The surface this nanobody covers is a patch of helices and neighbouring loops on a DUF3658 domain-containing protein from Paraburkholderia domus. The structures and binding effects described here may be plausible, but all are computed and none is measured.

Target: MKKDLEGNRSSARSFALTPSQQGIVDKLDEPALREIDAAILKNVSQDWRKVAMVVGLAMLELKNRVRGIPDVFYSQRVTVLAEQGSIEASGDLMQMQQCEVRLRSRQ

Starting nanobody: QVQLVESGGGLVQAGGSLRLSCAASGIIDSILRMGWYRQAPGKERELVAGIERFSDATYYADSVKGRFTISRDNAKNTVYLQMNSLKPEDTAVYYCAALVVFGDPIEYWGQGTQVTVSS

Predicted starting complex, target first:
């Protein structure tokens, strides 16, 4: 019975933040959240795009990204934006590699 | 870990063609995008072409549109860059890159392959 000490973060179930990560997130102020949301929106297009792609690009483009905040938090921000009606989502938002998003068209 | 191996560079005369290949291995299921960058002497590395894994969406730098074509062979986990109508200003080291997101975004890079276009 060899126990894996690093806990593997339950990698198969990584949608929730750890307590340590939540602590970092709790210290974010409103301007920091707006920067994250803006980076996300910048990478959503008129065409469907995987949430994982949007999140990855947003994280790469933020120059002063707060260390220790994982992709899961960015995916949670995508959920917030979709619930607010800023973007359209298709699929299960908790499955960021499967779920897709796009901008709402205004034509 | 993702390993990228480029091939296909070389010396070619202006107007000629080359095809670059980049084979990916390792945890390739997490790759979201692959692409090519280039760096000429004294210049910053710039995106040349990219292809998304799940949608086959492609993108190109303006300077190569109509001349270069990126493609992917999913069975071989390989991307190709077909470079036609080559110009001396295309001379650079060409790097393959792969974007992976698992907790954090990581870009993996190949070691580069030299492309030299002579007049």
């Amino acid at each position: 019975m060899k126990k894996d000490l690093e806990g593997n973060r339950s990698s198969a179930r990584s949608f929730a933040l750890t307590p340590s990560q939540q602590g970092i997130v709790d210290k974010l102020d409103e301007p920091a959240l707006r920067e994250i949301d803006a980076a996300i929106l910048k990478n959503v297009s008129q065409d469907w795009r995987k949430v994982a792609m949007v999140v990855g690009l947003a994280m790469l483009e933020l120059k002063n990204r707060v260390r220790g905040i994982p992709d899961v938090f960015y995916s949670q921000r995508v959920t917030v934006l979709a619930e607010q009606g800023s973007i359209e989502a298709s699929g299960d938002l908790m499955q960021m590699q499967q779920c897709e998003v796009r901008l709402r068209s205004r034509q | 870990q993702v390993q990228l191996v480029e091939s296909g560079g070389g010396l070619v005369q202006a107007g000629g063609s080359l095809r670059l290949s980049c084979a990916a291995s390792g945890i390739i299921d997490s790759i979201l995008r692959m692409g090519w960058y280039r760096q000429a002497p004294g210049k910053e590395r710039e995106l040349v072409a990219g292809i998304e894994r799940f949608s086959d969406a492609t993108y190109y730098a303006d300077s190569v549109k109509g001349r270069f074509t990126i493609s992917r062979d999913n069975a071989k986990n390989t991307v190709y860059l077909q470079m036609n109508s080559l110009k001396p200003e295309d001379t650079a080291v060409y790097y393959c890159a792969a974007l992976v997101v698992f907790g954090d975004p990581i870009e993996y890079w190949g070691q580069g392959t030299q492309v030299t276009v002579s007049s």

Numbering is sequential along each chain, without an antibody scheme. Each step makes replacements in the binding loops (CDR1, CDR2, CDR3) of the best design so far. The starting design cannot be placed reliably on the target, so its contacts are unknown.

## Step 1: Two CDR3 positions

Q: F102L/P105S removes an aromatic ring and a rigid proline from CDR3. How does the design fare?

A: It ranks lower. Its placement is still uncertain, so no contact explains the drop.

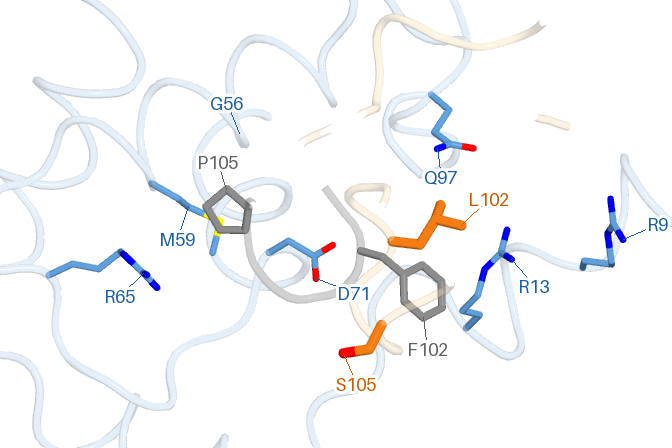
F102L/P105S near target R13, M59 and R65, with old side chains gray, new ones orange and target residues blue. The close-ups each come from a single predicted structure, whose polar contacts are dashed; the discussion ignores those that don't recur across predictions.

## Step 2: Bulk in CDR3

Q: What comes of L99W/P105I, which puts larger hydrophobic side chains into CDR3?

A: The ranking stays about level, and the starting design is kept. The added bulk does not settle how the nanobody sits.

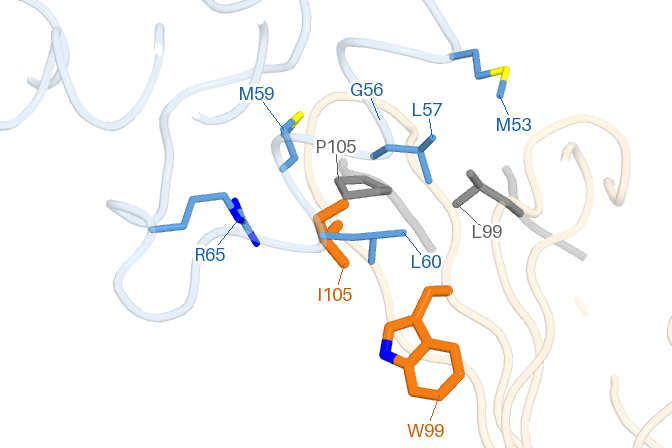
L99W/P105I with target M53, L57, M59 and L60.

## Step 3: Charge and size

Q: D29E/L32Y/G103K lengthens an acid and adds a ring in CDR1, and gives CDR3 a positive charge. What follows?

A: This variant ranks lower. With its position unresolved, the three effects cannot be separated.

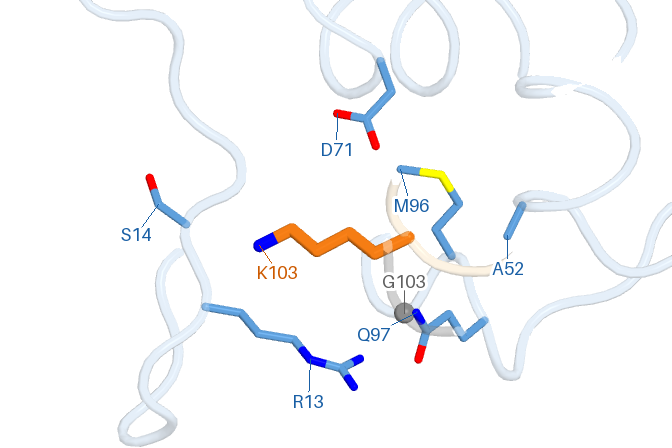
G103K with target R13, D71 and Q97, the old binder laid onto the new pose.

## Step 4: An acid in CDR2

Q: E52S trades a negative charge for a small hydroxyl group. Does that help?

A: No, it ranks lower. The model prefers glutamate here, but offers no dependable contacts to show why.

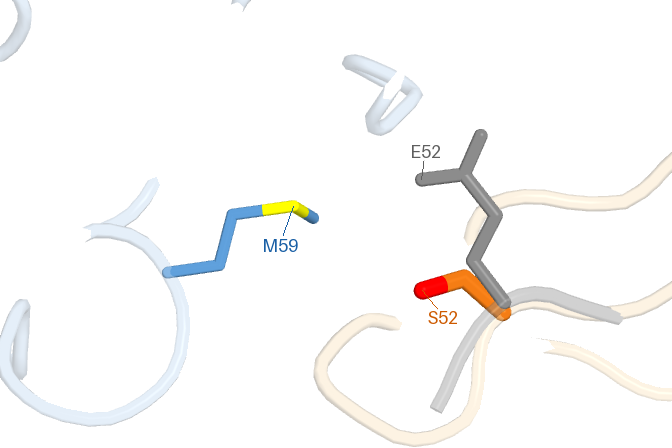
E52S with target M59, the old binder laid onto the new pose.

## Step 5: A ring in CDR2

Q: What happens when Y59W enlarges a CDR2 ring and removes its hydroxyl?

A: Tryptophan ranks lower than tyrosine. The binding mode remains unclear, as does the cause.

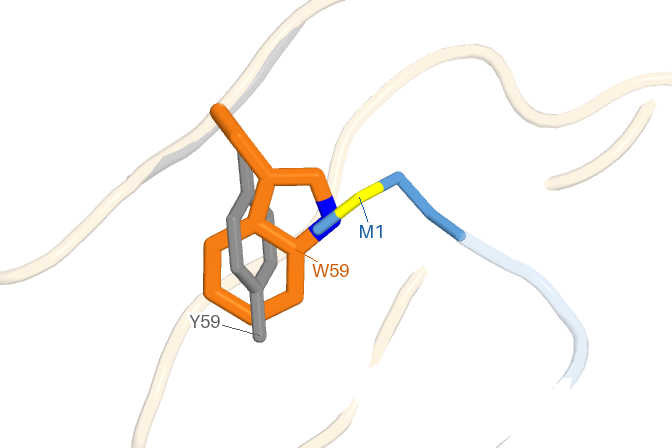
Y59W with target M1, the old binder laid onto the new pose.

## Step 6: Trimming leucines

Q: L32V/L99A/D104Y shrinks leucines in CDR1 and CDR3 and makes a CDR3 acid aromatic. Where does it rank?

A: Lower than the start. It loses both aliphatic surface and a charge, but no trustworthy structure says which matters.

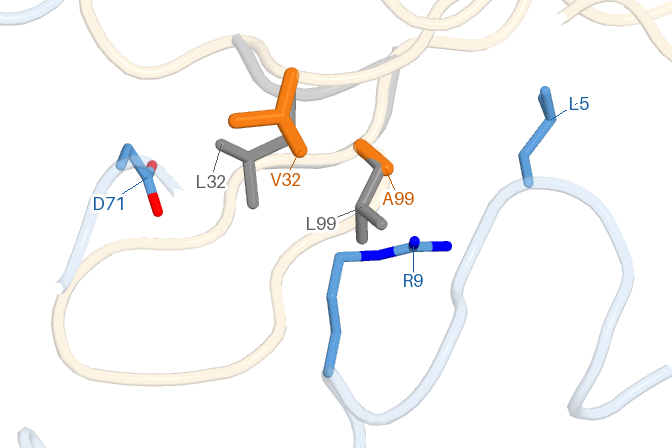
L32V/L99A with target L5, R9 and D71, the old binder laid onto the new pose.

## Step 7: Reshaping CDR3

Q: V101I/F102L/I106P adds a carbon, removes a ring and constrains the backbone, all in CDR3. What is the effect?

A: The combination ranks lower and stays poorly placed. That verdict applies to the group and need not hold for each member.

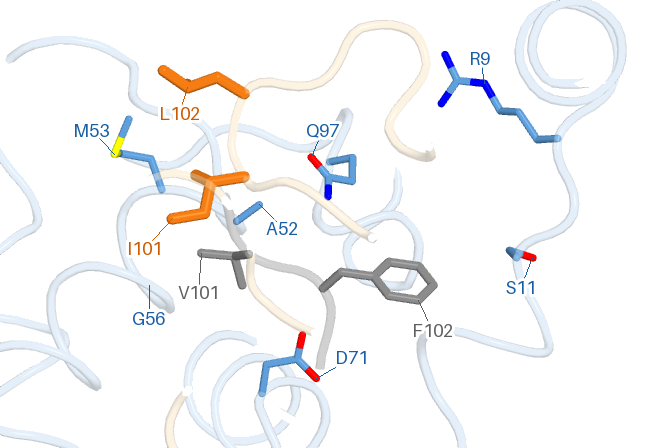
V101I/F102L with target A52, M53, G56 and D71.

## Step 8: Neighbours in CDR3

Q: How does CDR3 take G103L/D104Y, which swaps a flexible glycine and an acid for bulky, uncharged residues?

A: The design ranks lower, with no credible interface to account for it.

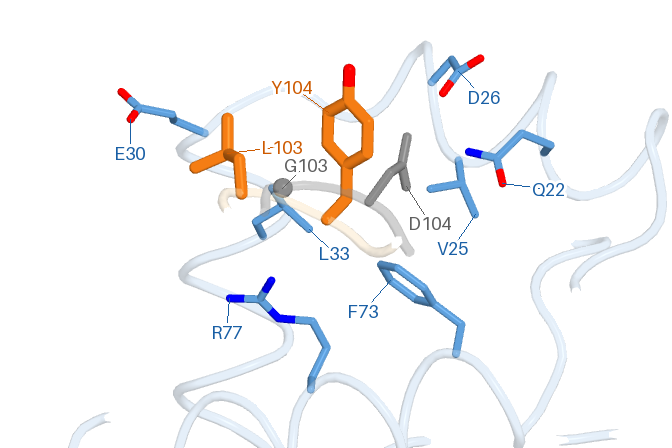
G103L/D104Y with target Q22, V25 and F73, the old binder laid onto the new pose.

## Step 9: A proline

Q: F102P exchanges the CDR3 phenylalanine for a residue that restricts the backbone. What results?

A: It ranks lower, still without a defined pose. Every variant so far that loses this ring has dropped, hinting that it is useful.

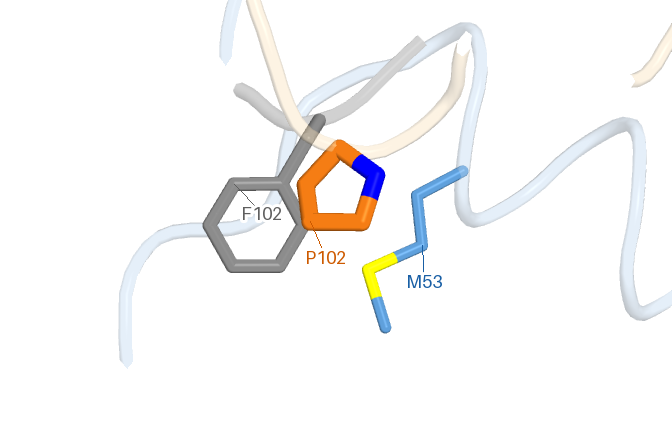
F102P with target M53, the old binder laid onto the new pose.

## Step 10: Moving aromatic bulk

Q: F54D/Y59W/V101W puts an acid and a tryptophan in CDR2 and another tryptophan in CDR3. How do they do together?

A: They rank lower, and the docking stays uncertain. Y59W is unfavorable alone, so the other two are hard to judge.

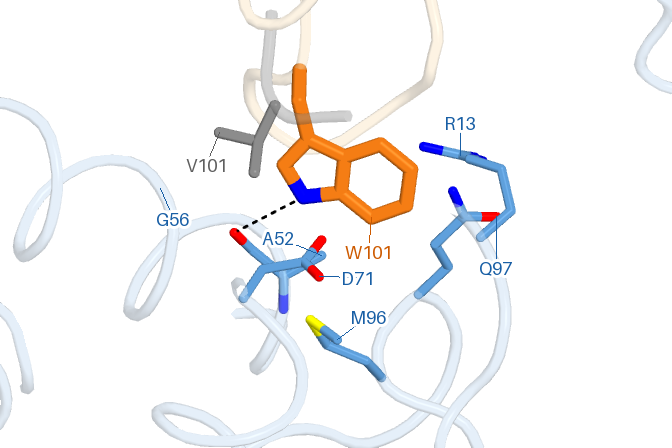
V101W with target R13, A52, G56 and D71.

## Step 11: All three loops

Q: S30Y/F54Y/V101I adds a ring to CDR1, a hydroxyl to CDR2 and a carbon to CDR3, at positions with no known contacts. What changes?

A: The design ranks far higher, takes a defined pose and becomes the best design so far. Binder Y30 lies against target R13 and Q97, Y54 against target K50, and I101 against target V55 and D71. Tyrosine rings suit the long stems of arginine, lysine and glutamine while tolerating their polar tips, which may help anchor the nanobody. No single replacement can be credited.

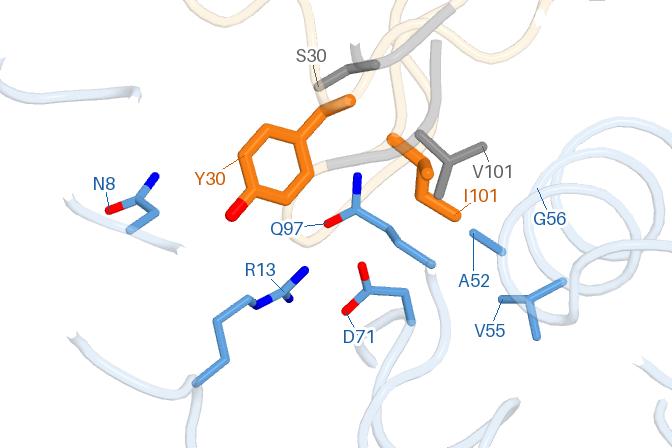
V101I/S30Y with target R13, V55, D71 and Q97.

## Step 12: Two glycines

Q: Binder G26 in CDR1 has no lasting target contact, while G103 in CDR3 hydrogen-bonds through its backbone to target D71. What does G26L/G103Q do?

A: It ranks lower and is set aside. L26 finds no partner, and Q103 only keeps the backbone bonds. Glycine's flexibility may be lost for nothing, though the contacts do not explain the drop.

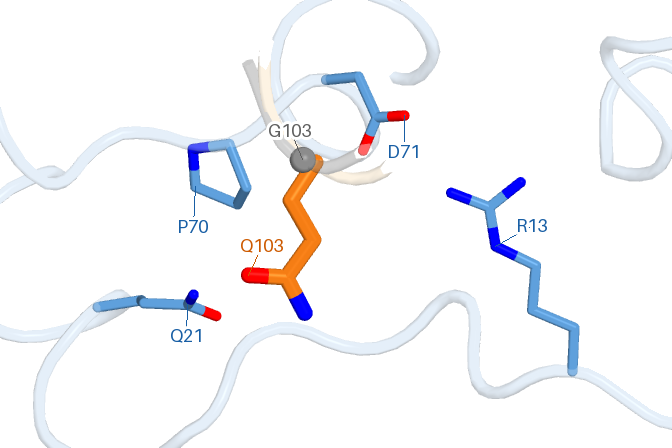
G103Q with target R13, Q21, P70 and D71.

## Step 13: An arginine in CDR1

Q: Binder R33 only grazes target M53, L57 and L60. How does R33W fare beside these hydrophobic residues?

A: It ranks lower, so arginine stays. W33 makes no consistent contact with the target. The rigid ring perhaps cannot reach where the flexible arginine does.

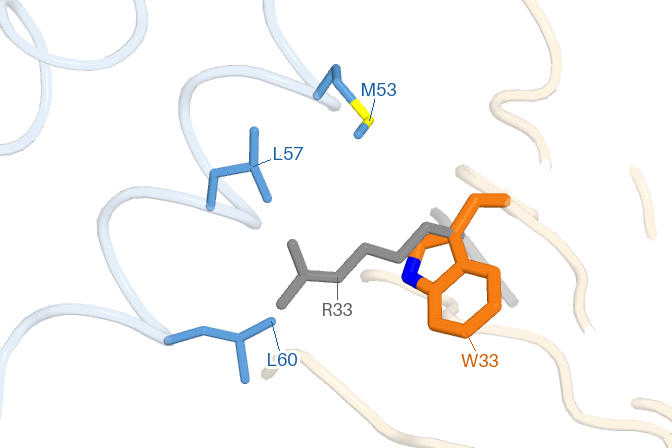
R33W with target M53, L57 and L60.

## Step 14: A leucine in CDR1

Q: Binder L32 rests on target A52 and M53, on a helix. What does L32F bring?

A: A far higher ranking, and it is carried forward. F32 spreads over target M53, G56, L57 and L60. Since glycine has no side chain, G56 probably leaves a hollow that a flat ring fills well. The earlier L32Y came with other replacements in an unplaced design, so it is no clean comparison.

The interface also shifts. Binder Y54 gains packing on target A52 and M53, and binder D29 hydrogen-bonds to target S11. Binder E52 loses its salt bridge to target R49 and its contact with M53, while binder I101 leaves target V55.

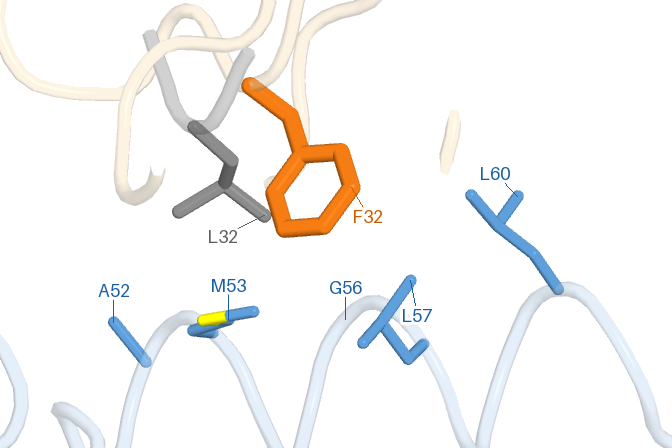
L32F with target A52, M53, G56, L57 and L60.

## Step 15: Neighbours in CDR2

Q: Binder R53 just brushes target Q97, while Y54 sits against target K50, A52 and M53 and hydrogen-bonds to Q97. What is the outcome of R53S/Y54L?

A: It ranks far lower and can no longer be placed reliably, so it is dropped. Leucine has neither tyrosine's broad face nor its hydroxyl, making Y54L the likelier cause, although R53S may contribute.

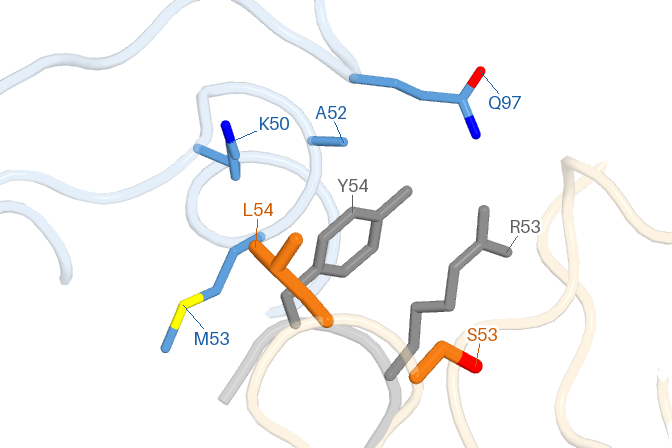
Y54L/R53S with target K50, A52, M53 and Q97, the variant laid onto the earlier design's pose.

## Step 16: Polar groups in CDR3

Q: Binder F102 leans on target R13, and G103 holds target D71 through its backbone. What does F102Y/G103N make of these contacts?

A: The pair ranks higher and is kept. Y102 still leans on R13. N103 retains the D71 bonds, adds hydrogen bonds to target R13 and Q21, and touches target P70. Its short amide seems to fit where the longer glutamine of step 12 found no partner, though neither was tested alone. Meanwhile binder D29 loses its bond to target S11, and binder P105 its contact with target R65.

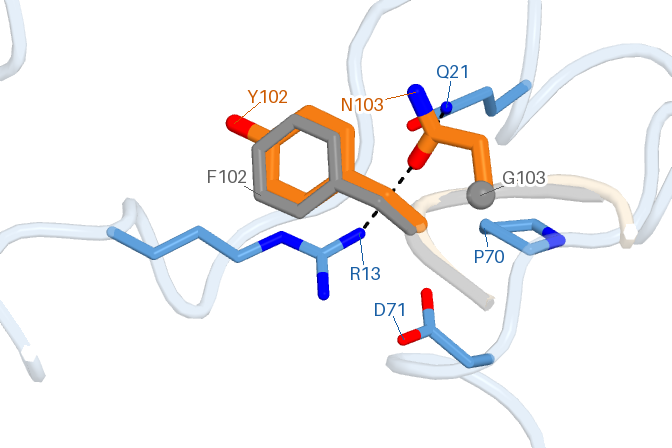
G103N/F102Y with target R13, Q21, P70 and D71.

## What this target wants

The best design overall carries S30Y/L32F/F54Y/V101I/F102Y/G103N. It ranks far higher than the start and has a confidently predicted interface.

Final nanobody: QVQLVESGGGLVQAGGSLRLSCAASGIIDYIFRMGWYRQAPGKERELVAGIERYSDATYYADSVKGRFTISRDNAKNTVYLQMNSLKPEDTAVYYCAALVIYNDPIEYWGQGTQVTVSS

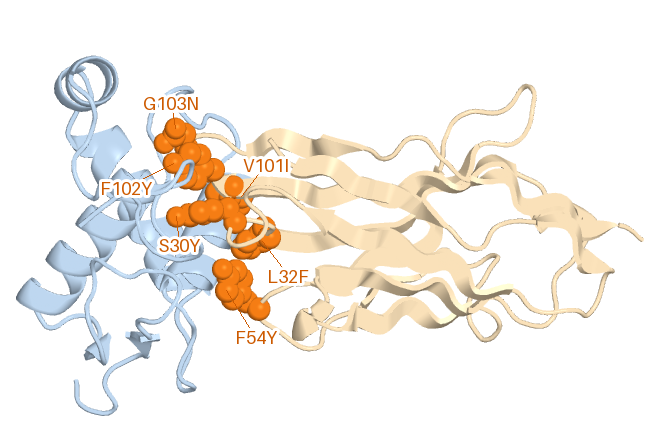
The final complex, with the target pale blue, the binder pale orange and side chains that differ from the start as orange spheres.

The predictions favor a hydrophobic core over the target helix bearing M53, G56, L57, M59 and L60. Phenylalanine at binder position 32 is the best-isolated gain, with binder L99, I101 and P105 completing the cover.

Around that core they favor aromatic rings: binder Y30 on target R13 and Q97, Y102 on R13, and Y54 on target K50, A52 and M53. Polar partners complete the modelled interface. Binder N103 bonds to target R13, Q21 and D71. Binder D104 forms a salt bridge with target R65 and a hydrogen bond to the G68 backbone, and the backbone of binder D29 bonds to target Q97.

The predictions discourage tryptophan at binder positions 33 and 59, and serine at 52. Variants that remove the ring at 54 or 102, the acid at 104, or put a larger residue than asparagine at 103 also rank lower, though mostly with other replacements present and often without a reliable pose.